# Reshaping a minibinder against NarJ

The target is the respiratory nitrate reductase chaperone NarJ from Piscirickettsiaceae.

Target sequence: MTNQEHSTSNGTQTVQELHLLASLLGEPTEESLPLLEEIAPQLPWLSDAALEQLRETPLEEWQAEHTRLFISGRPHTECVPFESVWREGQMIGESAMALKRLYDAFGFTPDAELPADFLGSELECLAFALTHHADKEETLVELLEHLHGWIPKFAKAVRIHAELELYRDWAKRLEALFA

Starting binder: MLEIIEFILLERLEEAFPEQRKVVEEELKALKESKSWEEFLEKLKKIRKKYPGYKFKFKKDER

The predicted pose of the binder on its target:
């Protein structure tokens, strides 16, 4: 019984989880909660409390929380999801340039409308690389160094400032993966 | 970090050609002995010196 856990789901679970973690940076829609409830049995880090809170939260309030945390908060955005902010104290810096070269090296095409150092793009690139290019060790190490270098600090800020348990659970998982 | 490294190394071990398996097993041992990403990287550098020119290749490169 124990041996099958190892071989059948390990790689697929990790990649699928990275896609999910990236997707939760997006603005929630009417479909977001039903999808989370459908996949929740596969996500030990997502608490029942987070799901219960979301069921009682109008979508517009969830969207307002997302905007407040990641996009535009007052007096400022506490959890800006861009590596350069956390490493360099400003938007669009050397981190974004380095990531663009890494994406090219993997053949990964990020959203052109966002700076390359967007957390979602970094996570999606890791998922892509684990799927297609796990043999590119030097390039993988460099990408992992980027993630390791800022995500724990970012995640701590999310844990401190989030009002929805979803985002606290999400941040704890990011910290566990990248600390 | 160590969880992601373990995923990579277990996937490599599953897909390793016989000549690569010894190196992947050394990497897994190094991971087990490491307390941090930085410690693992130090051990990995030593392994790469021990096996110059080593580059892992998957038998299957799809998805």

All structures and binding effects here are computed predictions, not laboratory measurements.

## Step 1: L10E+R12D

Binder Leu10 has no steady partner, while Arg12 pairs with target Glu137 and hydrogen-bonds to the Ala134 backbone. Does L10E+R12D make the binder stick better?

No, predicted binding is far worse, and the binder finds no reliable placement. An aspartate near the target's acidic Asp135 and Glu137 may be repelled. The starting design remains the template, the best design so far.

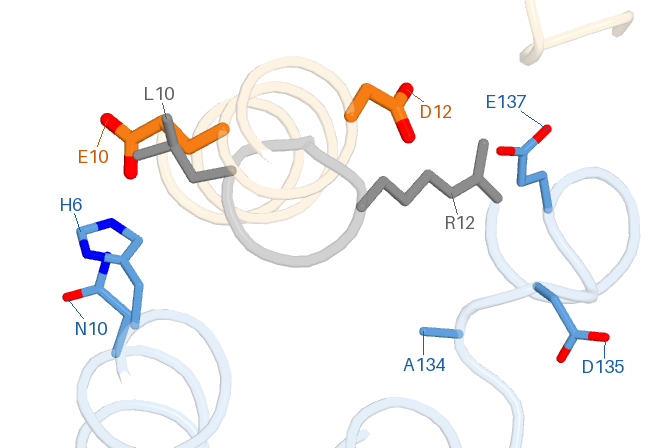
L10E+R12D near target Asn10, Ala134 and Glu137, with old side chains gray, new ones orange and target residues blue. These views use one predicted model apiece and draw its polar contacts as dashes; some don't hold up in repeat predictions, and the text doesn't count them.

## Step 2: M1A+L44R

Binder Met1 rests against target Leu144, His148 and Phe178, while Leu44 only grazes Glu137. Is M1A+L44R an upgrade?

Yes, a predicted upgrade, and both mutations enter the template. Ala1 keeps a backbone hydrogen bond to target Leu177, and Arg44 forms salt bridges with Glu137 and Glu138. Charge pairing plausibly helps, though neither mutation is tested alone.

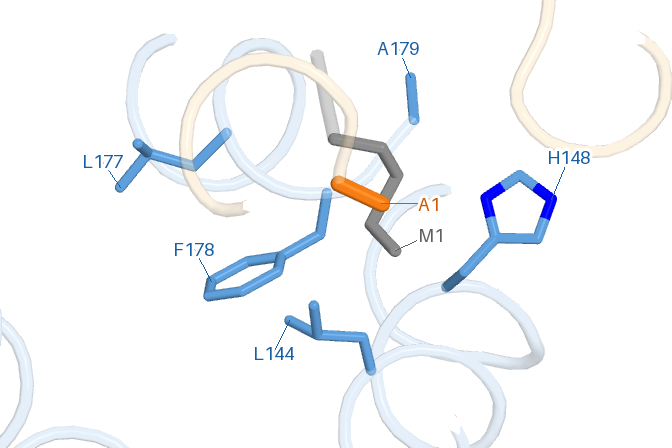
M1A beside target Leu144, His148 and Leu177.

## Step 3: W37Y

Binder Trp37 covers target Val141, Leu144, Glu145 and His148. Does W37Y improve affinity?

No, predicted affinity drops, so Trp37 stays. Tyrosine reaches only Glu145 and His148, suggesting that the larger ring is needed to cover the greasy part of this helix.

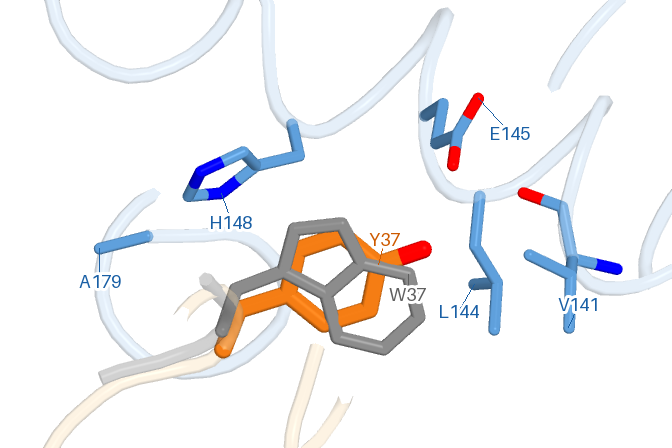
W37Y against target Val141, Leu144, Glu145 and His148.

## Step 4: A1G+I8M

Binder Ala1 bonds to the backbone of target Leu177, and Ile8 touches Leu130. Does A1G+I8M retain less affinity than the template?

Yes, it is predicted to retain less and is dropped. Gly1 adds a backbone bond to target His148, which loses its bond to binder Glu38. Met8 leaves target Leu130 for Glu137. A floppier terminus or poorer hydrophobic packing could be responsible.

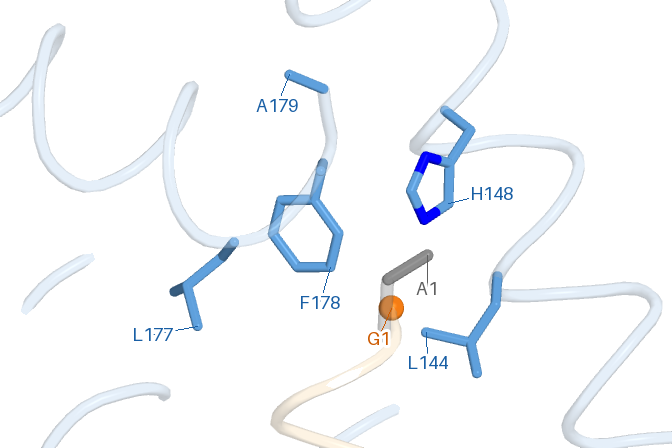
A1G near target His148 and Leu177.

## Step 5: Q20D

Binder Gln20, in the second helix, makes no lasting target contact. Does binding rise after Q20D?

No, modelled binding stays flat, and the template is unchanged. Aspartate finds no partner either, probably being too distant to matter.

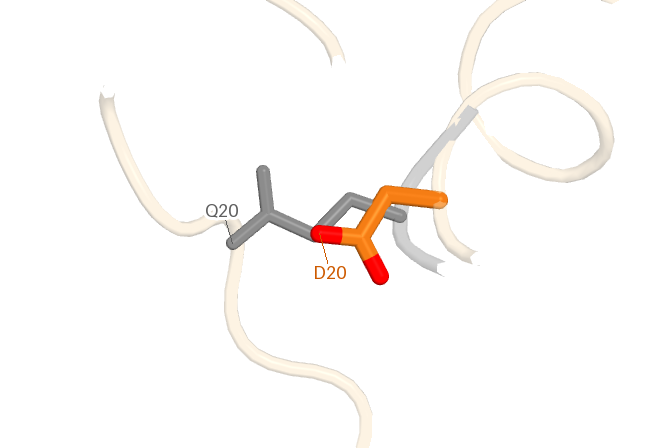
Q20D, with no target residue close enough to draw.

## Step 6: I4E

Binder Ile4, in the first helix, nestles among target Leu126, Leu130 and Leu144. Does I4E tighten the binder's hold?

No, predicted binding is much worse, so Ile4 stays. No dependable bound arrangement emerges, likely because burying a charge among leucines is costly.

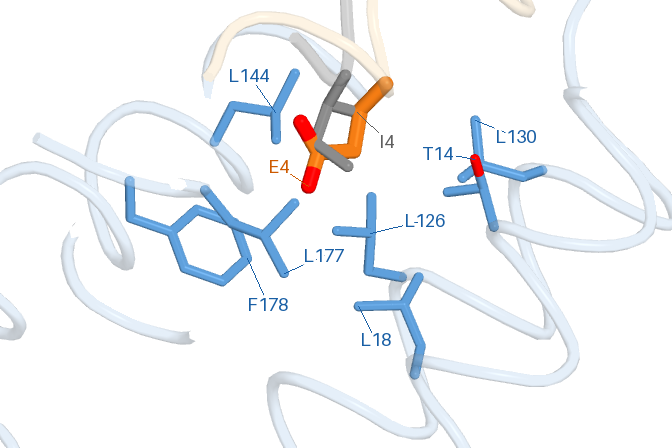
I4E among target Leu126, Leu130 and Leu144.

## Step 7: E3L+F56R

Binder Glu3 pairs with target Arg173 and touches Leu177, while the backbone of binder Phe56 hydrogen-bonds to Glu137. Is E3L+F56R an upgrade?

No, it is a predicted downgrade and is set aside. Leu3 still touches Leu177 but cannot form the salt bridge, Arg56 has no stable contact, and the binder shifts. Either lost polar link may help hold it in position.

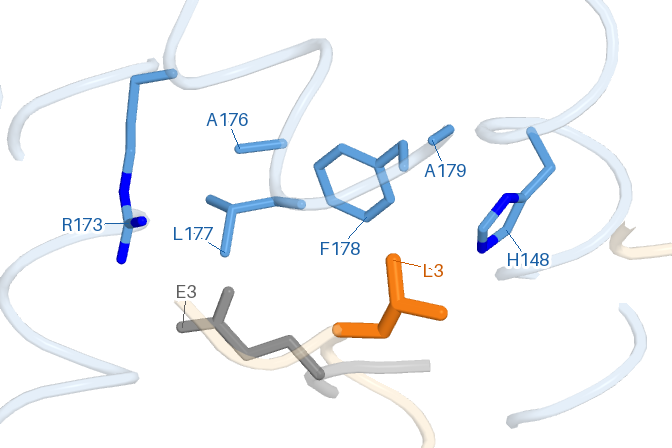
E3L beside target Arg173 and Leu177.

## Step 8: F7V

Binder Phe7 lies against target Gly11, Thr14 and Leu130. Does affinity improve with F7V?

Yes, computed affinity improves, and Val7 joins the template. It touches target Asn10, while binder Ile4 loses Leu130. The contacts do not explain the gain, though a smaller side chain may relieve crowding.

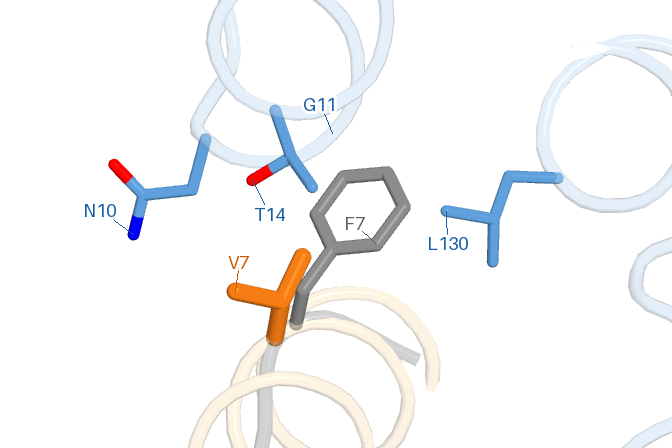
F7V near target Asn10, Gly11, Thr14 and Leu130.

## Step 9: I5M+E11I

Binder Ile5 touches target Leu144, while binder Glu11 lacks a regular partner. Does I5M+E11I hold less affinity than the template?

No, it is predicted to hold more, and both mutations are kept. Met5 retains Leu144, Ile11 meets target His6 and Ala134, and binder Ile8 gains Leu140. Extending the first helix's nonpolar face probably helps, although the two contributions cannot be separated.

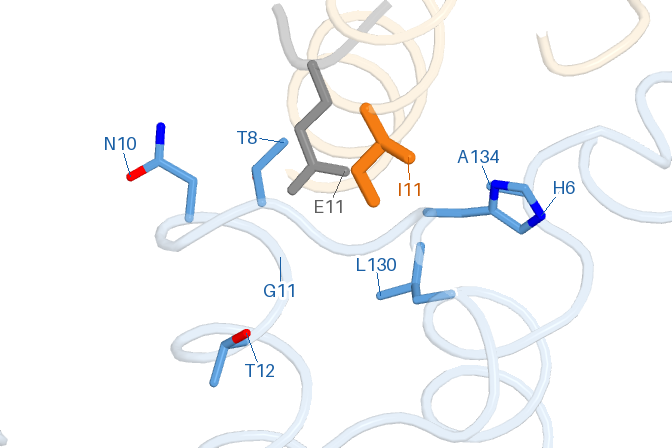
E11I near target His6 and Ala134.

## Step 10: R44Y+F58Y

Binder Arg44 now pairs with target Glu138, and binder Phe58, in a loop, touches target His6, Ala134 and Asp135. Does R44Y+F58Y raise binding?

No, predicted binding stays level, and neither mutation is kept. Tyr44 hydrogen-bonds to target Glu137 and leans on Val141, while Tyr58 retains only Asp135. Gains and losses may cancel.

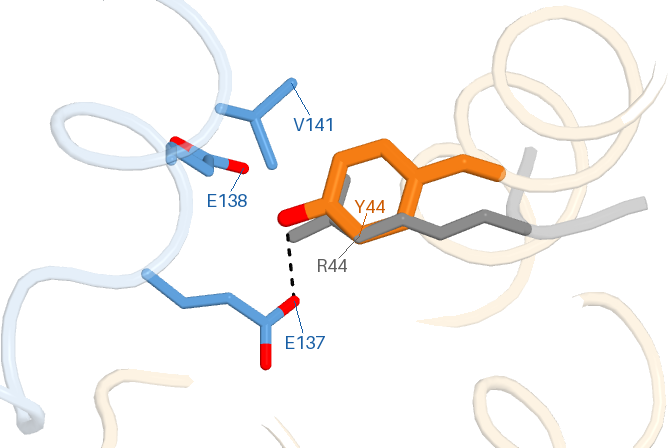
R44Y beside target Glu137, Glu138 and Val141.

## Step 11: E38R

Binder Glu38, in the third helix, hydrogen-bonds to target His148. Does E38R make the binder stick better?

No, modelled binding stays roughly where it was, and the template stands. Arg38 loses the contact, suggesting that this bond contributes little.

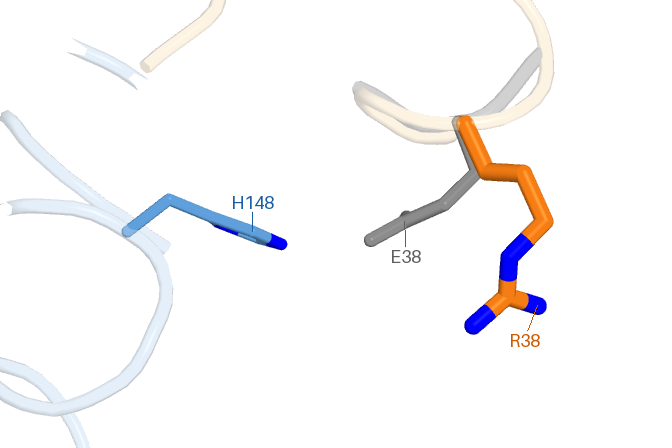
E38R near target His148.

## Step 12: I8L

Binder Ile8 sits against target Leu130 and Leu140. Is I8L an upgrade?

No, the prediction is more of a sidegrade, so Ile8 stays. Leucine keeps both partners and adds Ala134, but binder Met5 and Ile11 lose some packing. These similar hydrophobic side chains appear interchangeable here.

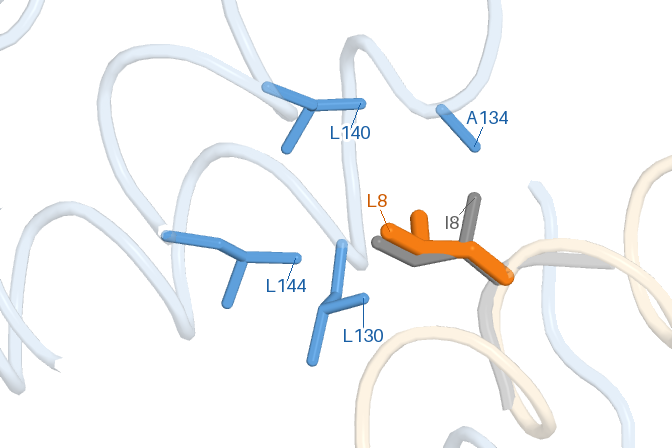
I8L among target Leu130, Ala134 and Leu140.

## Step 13: E38P+L41F

Binder Glu38 bonds to target His148, and Leu41 brushes Val141 and Glu145. Does E38P+L41F improve affinity?

No, predicted affinity drops sharply, and the pair is discarded. Pro38 loses His148, while Phe41 presses on Val141. Since E38R tolerates losing that bond, helix strain from proline or crowding from phenylalanine seems the likelier cause.

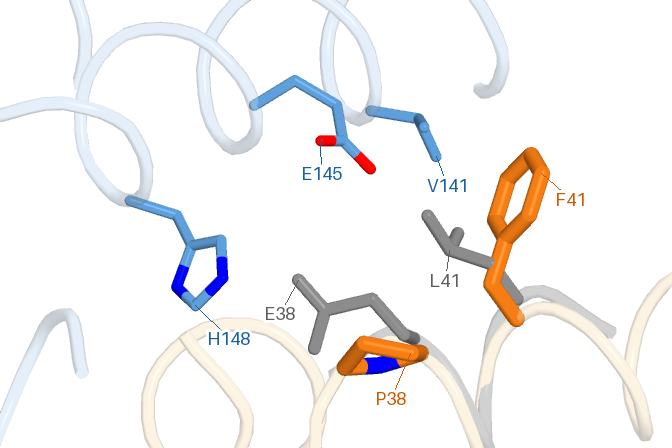
E38P+L41F near target Val141, Glu145 and His148.

## Step 14: R12L

Binder Arg12 makes a salt bridge with target Glu137 and bonds to the Ala134 backbone. Does R12L retain less affinity than the template?

No, it holds more in the prediction and becomes the template. Leu12 settles against the same residues, and binder Arg48 gains a salt bridge to target Glu138. Nonpolar packing apparently suffices here, perhaps because other arginines serve the acidic patch.

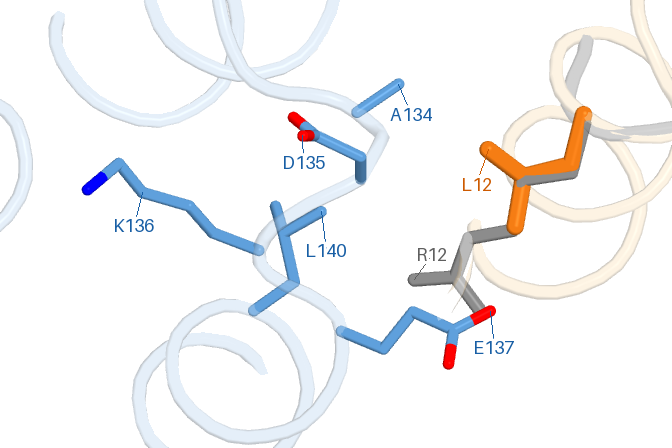
R12L beside target Ala134 and Glu137.

## Step 15: A1Y+L12Y

Binder Ala1 touches target His148 and bonds to the backbone from Leu177 to Ala179, while Leu12 contacts Ala134 and Glu137. Does binding rise after A1Y+L12Y?

No, predicted binding falls steeply, and the template stands. Tyr1 adds target Leu144 and Glu145, and Tyr12 adds Asp135. However, binder Ile4 loses Leu126, and Met5 and Trp37 lose Leu144. One or both rings may disturb the central hydrophobic packing.

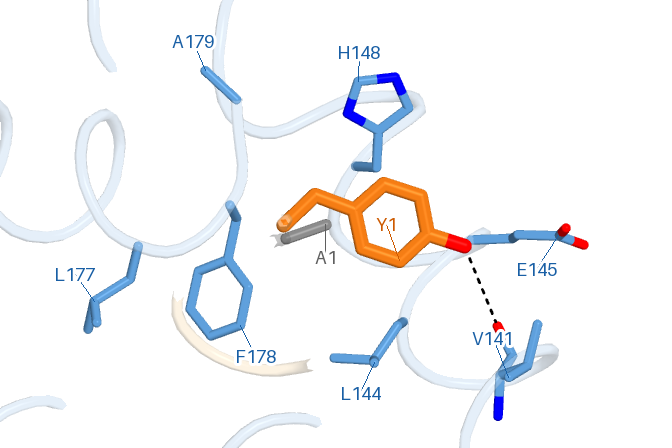
A1Y against target Leu144, Glu145 and His148.

## Step 16: A1D+F58S

Binder Ala1 holds the target's C-terminal backbone, and Phe58 rests on target Asp135. Does A1D+F58S strengthen binding?

No, predicted binding worsens, and neither mutation is adopted. Ser58 still touches Asp135, but Asp1 loses the backbone bonds and only skims the target. That loosened end may explain the decline, though losing the ring could contribute.

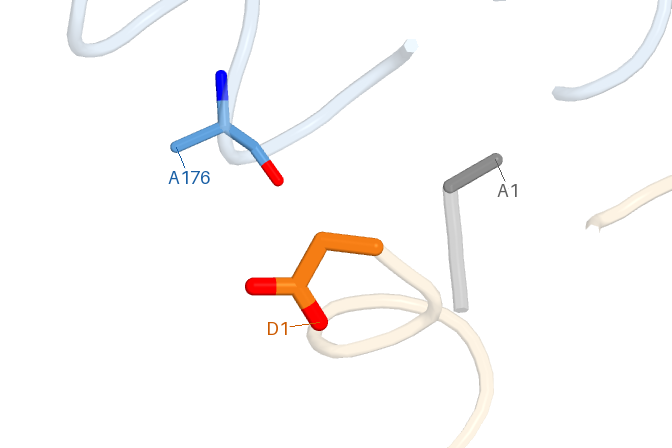
A1D near target Ala176, with the old binder laid onto the new pose.

## The resulting design

The best design comes from step 14 and carries M1A+I5M+F7V+E11I+R12L+L44R. Its predicted binding is far better than the starting binder's, with a confidently modelled interface.

Final binder: ALEIMEVILLILLEEAFPEQRKVVEEELKALKESKSWEEFLEKRKKIRKKYPGYKFKFKKDER

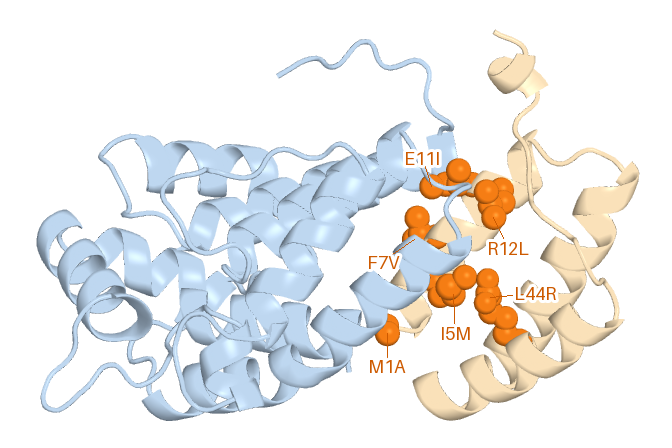
The final complex, with the target pale blue, the binder pale orange and mutated side chains as orange spheres.

## What NarJ wants from a binder

The predictions favor a nonpolar face on the binder's first helix. Ile4, Met5 and isoleucine or leucine at position 8 cover the target's leucine cluster, and a compact Val7 and aliphatic Ile11 and Leu12 extend that face. On the third helix, Trp37 supplies a broad ring over target Leu144 and His148.

Around this core, the favored designs match charges: binder Glu3 with target Arg173, and binder Arg44 and Arg48 with the Glu137 and Glu138 patch. Alanine at binder position 1 permits backbone bonds to the target's C-terminus.

The predictions argue against burying an acid at binder position 4 or shrinking the ring at 37. Paired mutations also suggest, less certainly, avoiding acids at 1, 10 and 12, bulky rings at 1, 12 and 41, and proline at 38.